# Reshaping a minibinder against a ROK family protein

The surface this binder covers, on a ROK family protein from Hungatella, is mostly loop. A glycine and a leucine lie in one loop, aromatic and acidic residues line another stretch, and an adjoining helix presents aspartates and arginines. The binder, a helical protein of 84 residues, meets them mainly with its second and third helices.

Target sequence: MMDVGGTGIKAGLFSRSGEMVERVRSFPARAKEGREEIFRNFACIIQEMAKDRMVEGIGMAFPGPFDYEKGISLMRGLDKYDSVYGIPVREGVMEQLERIGKTESVARGCRFLFLHDVEAFAIGACRQGRMAGCKKVMCVCIGTGAGSAFVENGRVVKKAGGGVPENGWIYNTPYKESVIDDYVSVRGLKRLTESVFARPEAVDGAKLFELAEAGSDEAAKVFAAFGENVSEALTPFLKSFRPQGLVLGGQIAKSFPHFGMQLREVCRHTGTAVFTEPDTSIRAMEGLYAAMERVTGAK

Starting binder: SRRDELRRRATSVSLDRAIDLLSDEVIRVVEEAKRRGLADSASLEAVLENYMRWRRAVHEGSSPEALSEALDALLRAPAVLDRE

The predicted pose of the binder on its target:
């Protein structure tokens, strides 16, 4: 199973019983390279993870825009994966496996499965994560944007209604002067940093976390303002969807102790347990396995 | 013009960078309008609606033609408010 990012790819190998057989490994994404290089990279990762085994299913968590049913990337103008726009990923990968003479690494009936990375994360969190037993879960991955997924009974819900926005997307919901995506994100944190720090160019999210741990008043102000934005932006969904669990994903979630007090209070009132998952890749791979098992019966 | 320069900048970079540029501009325009007491104007609502349409077009991987049309609509509204 692969979590495909713009700079790096993480891969894990699962047994038929759902146990991770190999440690998660990281690979360069090569996302800006040509079509052949991108697909060859995918093929090499598959072969390296398979070793002497024959894989029976390949799951890939891809960022959007992507046609997940057909396995076709629709990314263009994003300076990542542009060269594979419109090409079925299965066909590109299988062609490259043939060229390197490693088609034996993949079973004849091997199924490819594609999910949005946030949706894969949400499925994994609900079924095999710390949210086990929750019937309704809301997931928000805070990164370059505010990725979201709404889960009922282990399934992603995309139909508007019952507190779920259309497609489960919160990113383009009006908030303050813009939309949630511009506040609940690295971009939103950066704007707050610029308003508080004299030399903000030296302060990224990791440095901001370090400064807050060291007792910086400026870092505390930034995280307080960020926490207010996160709380206010999510409150309508928490009140209408009424999840038993809220999972915050992404590296910024490490800073939750510094920005999360207001959100935690709202969640207390809605009966929502709050969890953080700074490293989302293992949950996304677990979600891919669960989705593959559902389609194939894990046989 | 400012609109022409913003268009050139937004179209010369990746869509992720264009989001950074245009989100900053939208927030600046809305904040300035609120400061001048124009917070409930139809022009302000149009700025946000056009921005949301452009963001959705980007998110859905719309054609270059659709992206260009949405960008033009967005840039038209900020120019009205920039007349001060």
């Amino acid at each position: 199973m692969m979590d495909v990012g713009g700079t790096g790819i993480k891969a894990g190998l699962f047994s038929r019983s759902g146990e991770m057989v190999e440690r998660v490994r990281s690979f360069p994404a090569r996302a800006k390279e040509g079509r052949e290089e991108i697909f060859r990279n995918f093929a090499c990762i598959i072969q390296e993870m398979a070793k002497d085994r024959m894989v029976e299913g390949i799951g890939m968590a891809f960022p959007g825009p992507f046609d997940y049913e057909k396995g076709i990337s629709l990314m263009r103008g994003l300076d990542k994966y542009d060269s594979v726009y419109g090409i079925p990923v299965r066909e590109g990968v299988m062609e490259q496996l043939e060229r390197i003479g490693k088609t034996e690494s993949v079973a004849r009936g091997c199924r490819f499965l594609f999910l949005h990375d946030v949706e894969a994360f949400a499925i994994g969190a609900c079924r095999q994560g710390r949210m086990a037993g929750c019937k309704k879960v809301m997931c928000v991955c805070i990164g370059t944007g505010a990725g979201s997924a709404f889960v009922e009974n282990g399934r992603v819900v995309k139909k508007a209604g019952g507190g779920v926005p259309e497609n489960g997307w919160i990113y383009n919901t009006p908030y303050k002067e813009s939309v949630i995506d511009d506040y609940v994100s690295v971009r939103g944190l950066k704007r707050l940093t610029e308003s508080v720090f004299a030399r903000p160019e030296a302060v990224d999210g990791a440095k901001l976390f370090e400064l807050a741990e060291a007792g910086s008043d400026e870092a505390a102000k930034v995280f307080a303002a960020f926490g207010e934005n996160v709380s206010e932006a999510l409150t309508p969904f928490l009140k209408s969807f009424r999840p038993q669990g809220l999972v915050l994903g992404g590296q910024i979630a490490k800073s939750f102790p510094h920005f999360g007090m207001q959100l935690r209070e709202v969640c207390r009132h809605t009966g929502t347990a709050v969890f953080t998952e700074p490293d989302t890749s293992i949950r996304a791979m677990e979600g891919l396995y669960a989705a593959m098992e559902r389609v194939t019966g894990a046989k | 013009s400012r609109r022409d320069e913003l268009r050139r900048r937004a179209t010369s970079v990746s869509l992720d960078r264009a989001i950074d540029l245009l989100s900053d501009e939208v927030i600046r325009v809305v904040e300035e309008a609120k400061r001048r007491g124009l917070a409930d104007s139809a022009s302000l609502e149009a700025v946000l609606e056009n921005y949301m349409r452009w963001r959705r077009a980007v998110h859905e991987g719309s054609s270059p033609e659709a992206l260009s049309e949405a960008l033009d609509a967005l840039l038209r509204a900020p120019a009205v408010l920039d007349r001060e």

Every structure here is predicted, and every outcome is inferred from those models rather than measured. Each mutant makes three swaps in the template, meaning the best binder so far.

## 1. Leu15→Ser, Tyr51→Asn, Ser63→Gln

Binder Leu15, opening helix 2, rests against target Gly77 and Leu78 and shares a backbone hydrogen bond with the glycine. Tyr51, in helix 3, hydrogen-bonds to target Asp182, while loop residue Ser63 grazes target Arg76.

The mutant is far inferior by the score, and the template stays. It cannot be placed reliably on the target. Shortening both the leucine and the tyrosine plausibly weakens separate footholds.

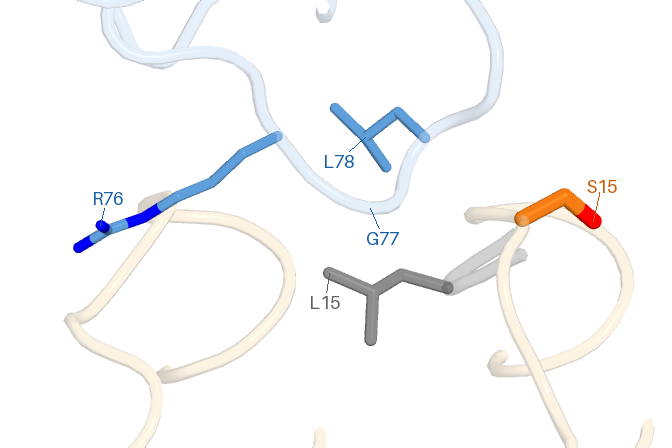
Leu15→Ser overlaid on the template's pose, with the old side chain gray, the new one orange, and target Arg76, Gly77 and Leu78 blue. The close-ups each come from a single predicted structure, whose polar contacts are dashed; the description keeps to bonds found in a majority of the models.

## 2. Leu48→Thr, Arg56→Thr, Ser62→Met

In binder helix 3, Leu48 leans on target Ser178 and Arg56 forms a salt bridge with target Glu166. Just beyond, the Ser62 backbone hydrogen-bonds to target Arg76.

This combination comes out far behind in the prediction. Both threonines only skim the target, and Met62 finds no stable partner. Binder Met52 also lets go of target Asn172, and binder Glu60 of target Trp169, suggesting that the helix loosens along its length.

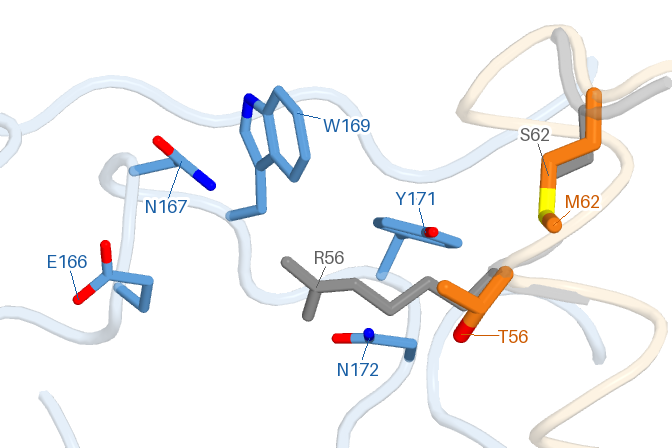
Arg56→Thr and Ser62→Met with target Glu166, Trp169, Tyr171 and Asn172.

## 3. Leu15→Pro, Ile27→Leu, Arg56→Leu

Ile27, midway along binder helix 2, nestles among target Glu177, Ser178 and Arg191. Leu15 holds the target's Gly77 loop, and Arg56 pairs with target Glu166.

The result is a much poorer predicted binder, with no trustworthy placement. Proline lacks an amide hydrogen and restricts the backbone, so it may upset the bond to target Gly77, though the other swaps could contribute.

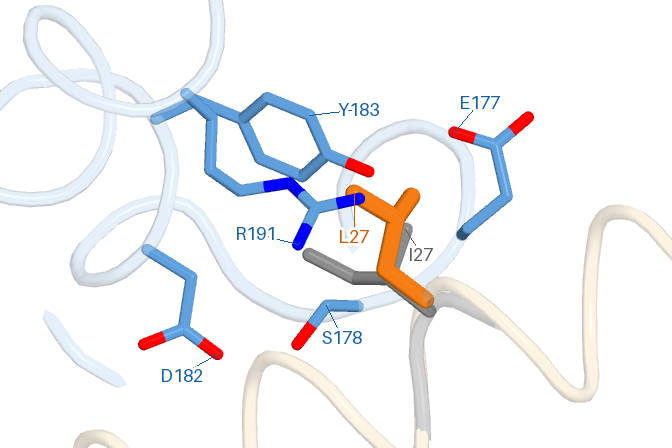
Ile27→Leu overlaid on the template's pose, near target Glu177, Ser178 and Arg191.

## 4. Ser23→Pro, Val26→Pro, Ser63→Ile

Within binder helix 2, Ser23 sits against target Asp182, and Val26 brushes target Glu177 and Ser178. Ser63 has only a glancing contact with target Arg76.

These swaps are expected to reduce affinity sharply, and the model finds no convincing complex. Prolines a turn apart probably break the helix that presents much of the binding face.

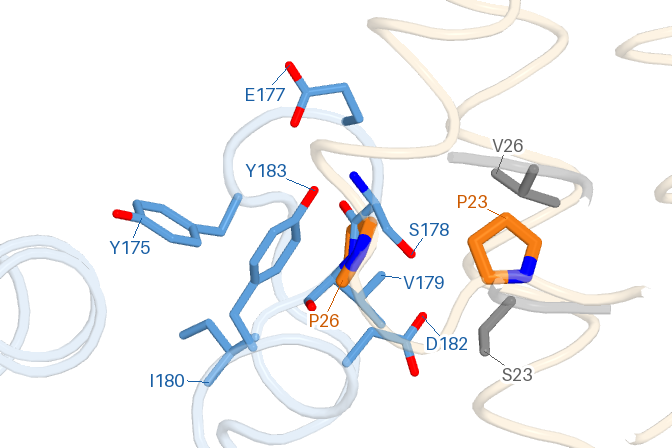
Ser23→Pro and Val26→Pro overlaid on the template's pose, near target Glu177, Ser178 and Asp182.

## 5. Glu31→Gln, Arg56→Tyr, Glu60→Leu

Binder Glu31 touches target Glu177 despite their like charges. Arg56 bridges to target Glu166, and Glu60 lies against target Trp169.

The prediction is essentially unchanged, so the template is kept. Gln31 and Leu60 preserve the packing, while Tyr56 makes only light contacts. The salt bridge appears dispensable, unless relief of the repulsion at position 31 offsets its loss.

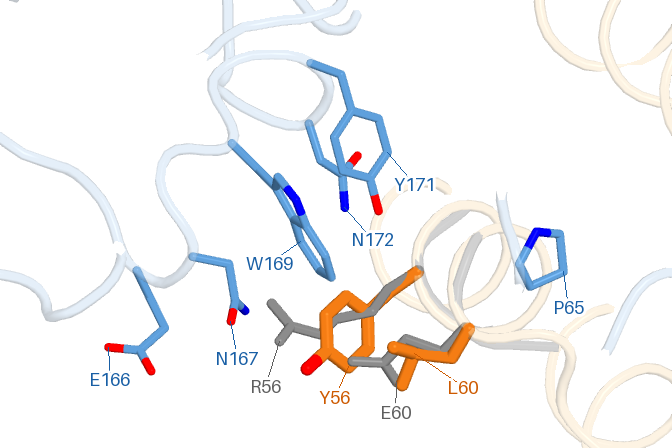
Arg56→Tyr and Glu60→Leu with target Glu166, Trp169, Tyr171 and Asn172.

## 6. Leu15→Trp, Val26→Ile, Arg56→Glu

Binder Leu15 fits against target Gly77 and Leu78, Val26 lies at the fringe of the interface, and Arg56 complements target Glu166.

In silico, the mutant underperforms badly, and its position on the target is uncertain. Tryptophan may be too bulky for the loop, and the new glutamate could repel target Glu166.

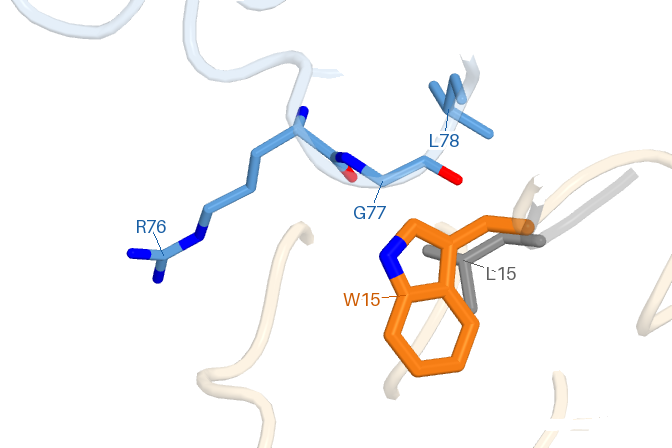
Leu15→Trp overlaid on the template's pose, beside target Arg76, Gly77 and Leu78.

## 7. Val30→Thr, Glu45→Lys, Met52→Gln

Binder Val30 touches target Glu177, whereas Glu45 has no regular partner. Met52 lies across target Asn172, Pro174 and Val179, its backbone hydrogen-bonded to the asparagine.

This mutant comes out ahead in the prediction and becomes the template. Thr30 keeps the packing and adds a hydrogen bond to the backbone of target Glu177. Gln52 gives up the proline and valine contacts but gains a bond to the backbone of target Asn172. Lys45 remains unengaged. Nearby, binder Tyr51 settles against target Val179 as Leu48 eases off target Ser178.

Loops often leave backbone groups available to polar side chains, which may explain the gain, although no single swap can be credited.

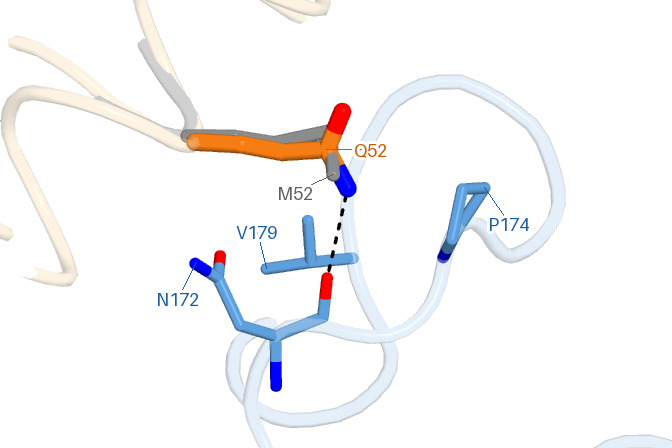
Met52→Gln with target Asn172, Pro174 and Val179.

## 8. Leu15→Asn, Asp24→Trp, Glu60→Tyr

In the new template, Leu15 still covers target Gly77 and Leu78, Asp24 forms a salt bridge with target Arg191, and Glu60 contacts target Trp169.

By the score, the mutant is inferior. Asn15 keeps the backbone bond without the packing. Trp24 trades the salt bridge for contact with target Glu194, and binder Ser23 loses its hydrogen bond to target Arg191. Tyr60 stays on the target's tryptophan and bonds to target Asn167, apparently too little to compensate.

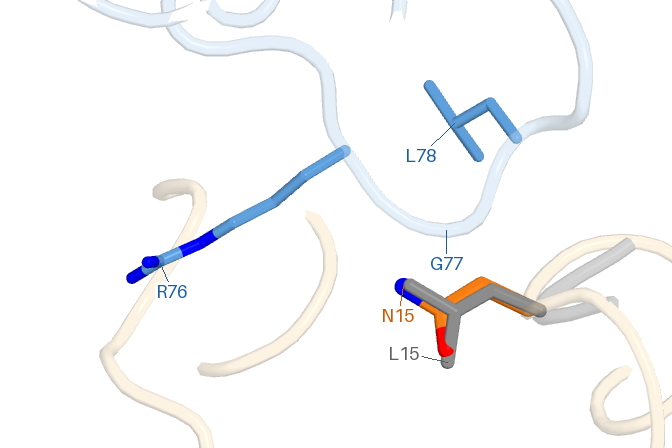
Leu15→Asn with target Arg76, Gly77 and Leu78.

## 9. Glu31→Ala, Leu48→Met, Gln52→Met

Binder Glu31 abuts target Glu177, Leu48 now only brushes target Glu177 and Ser178, and Gln52 hydrogen-bonds to target Asn172.

Mutant and template finish about level in silico, and the swaps are not kept. Ala31 largely withdraws, Met48 reaches target Ser178, and Met52 exchanges the side-chain hydrogen bond for contact with target Pro174. Glutamine thus seems optional at 52, though the accompanying swaps could mask a cost.

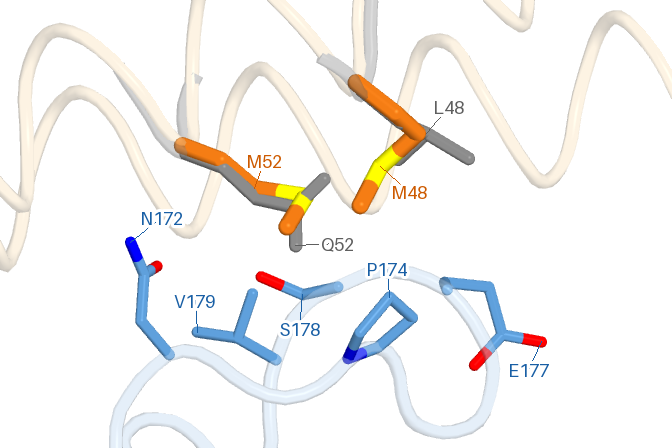
Gln52→Met and Leu48→Met with target Asn172, Pro174 and Ser178.

## 10. Ile19→Gln, Arg55→Ser, Arg56→Ser

Binder Arg55 forms salt bridges with target Asp181 and Asp182, despite the positive charge of target Arg187 nearby. Ile19 grazes target Asp182 and Arg187, and Arg56 now only skirts the loop around target Trp169.

A large reduction in affinity is expected. Gln19 bonds to target Asp181 and meets target Arg187, but the serines scarcely reach the surface, and binder Tyr51 and Glu60 lose packing. Since Arg56 is replaced without net cost in mutant 5, losing Arg55 is the likelier cause.

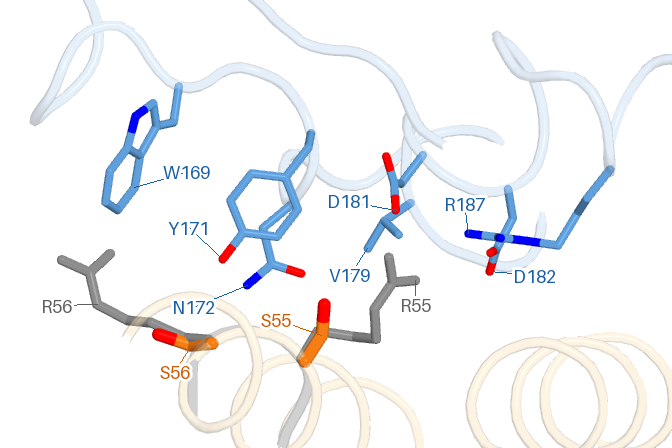
Arg55→Ser and Arg56→Ser with target Tyr171, Asn172, Asp181 and Asp182.

## 11. Leu48→Phe, Tyr51→Glu, Arg55→Lys

These positions share one face of binder helix 3. Leu48 lies near target Ser178, Tyr51 contacts target Val179 and bonds to target Asp182, and Arg55 engages the aspartate pair.

The mutant falls far behind in the prediction, with no dependable binding mode. Glu51 would bring negative charge to an acidic patch, and lysine may not span both aspartates as arginine's broad guanidinium group does.

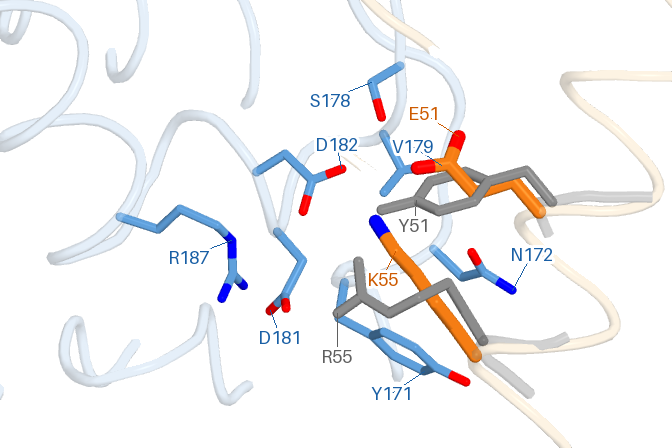
Arg55→Lys and Tyr51→Glu overlaid on the template's pose, near target Val179, Asp181 and Asp182.

## 12. Thr11→Leu, Glu25→Asp, Arg53→Asn

These residues sit in binder helices 1, 2 and 3, respectively, and none touches the target consistently.

Predicted binding is about the same, and the template stands. The replacements also stay out of the interface. Binder Glu60 slips off target Trp169, which suggests that this contact matters little.

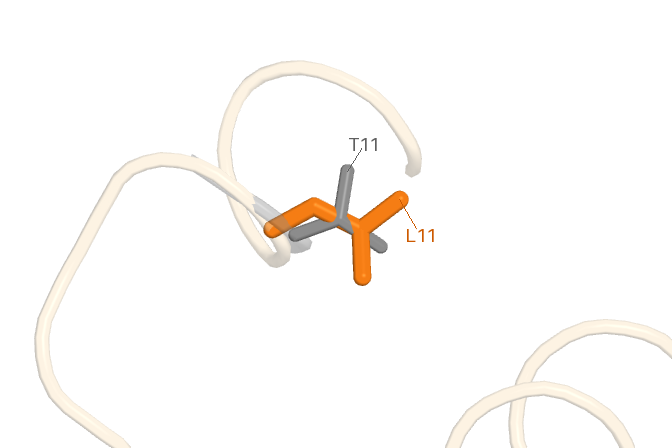
Thr11→Leu, with no target residue close enough to draw.

## 13. Ser14→Asn, Arg55→Leu, Gly61→Ile

In the binder's loops, Ser14 lightly touches target Gly77, and Gly61 brushes target Pro65, Leu74 and Arg76. Arg55 bridges target Asp181 and Asp182.

This is a far poorer predicted binder, whose docking is unresolved. Leucine cannot pair with the aspartates, consistent with the other losses involving position 55. Isoleucine might also strain a loop built around glycine.

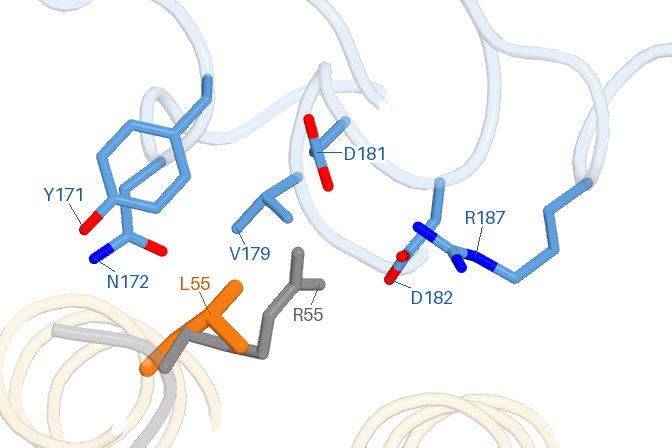
Arg55→Leu overlaid on the template's pose, near target Asp181, Asp182 and Arg187.

## 14. Ser14→Asn, Asp16→Phe, Pro78→Met

Flanking binder Leu15, Ser14 and Asp16 just reach target Gly77 and Leu78, respectively. Binder Pro78, in helix 4, has no lasting target contact.

The mutant outperforms the template in silico and replaces it. Asn14 lies against target Leu78 and Asp79 and hydrogen-bonds to the latter. Phe16 also meets target Leu78, and binder Ile19 settles against target Arg187.

Fuller burial of the target's leucine may help, as may removing a proline from a helix, but the effects cannot be separated. Asn14 also appears in mutant 13, so that loss probably stems from its companions.

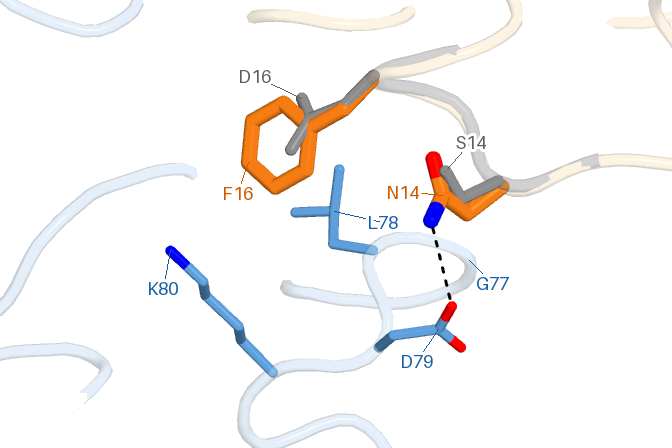
Ser14→Asn and Asp16→Phe with target Gly77, Leu78, Asp79 and Lys80.

## The resulting design

Mutant 14 is the best overall, far superior to the start by the score, with a confidently predicted interface. It carries Val30→Thr, Glu45→Lys and Met52→Gln, together with Ser14→Asn, Asp16→Phe and Pro78→Met.

Final binder: SRRDELRRRATSVNLFRAIDLLSDEVIRVTEEAKRRGLADSASLKAVLENYQRWRRAVHEGSSPEALSEALDALLRAMAVLDRE

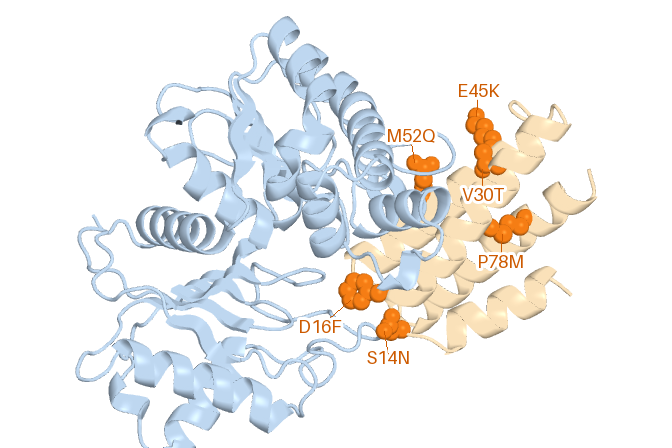
The final complex, with the target pale blue, the binder pale orange and side chains that differ from the start as orange spheres.

## What this target wants

At the target's Gly77–Asp79 loop, the predictions favor a medium-sized hydrophobic side chain, binder Leu15, flanked by a hydrogen-bonding residue at 14 and an aromatic one at 16. At target Asp181 and Asp182, they favor binder Arg55 and Tyr51. Every mutant altering 15, 51 or 55 falls behind, although always alongside other swaps.

Along binder helix 2, the favored design matches charges: Asp20 and Asp24 face target Arg187 and Arg191, and Lys34 faces target Glu177, with binder Ile27 packed between. Polar side chains at binder positions 30 and 52 can bond to loop backbone, though methionine also seems acceptable at 52. Positions 31, 56 and 60 appear more forgiving.

The predictions argue against prolines in helix 2, very small, polar or bulky replacements for Leu15, acidic residues facing the target's aspartates, and giving up Arg55, perhaps even for lysine.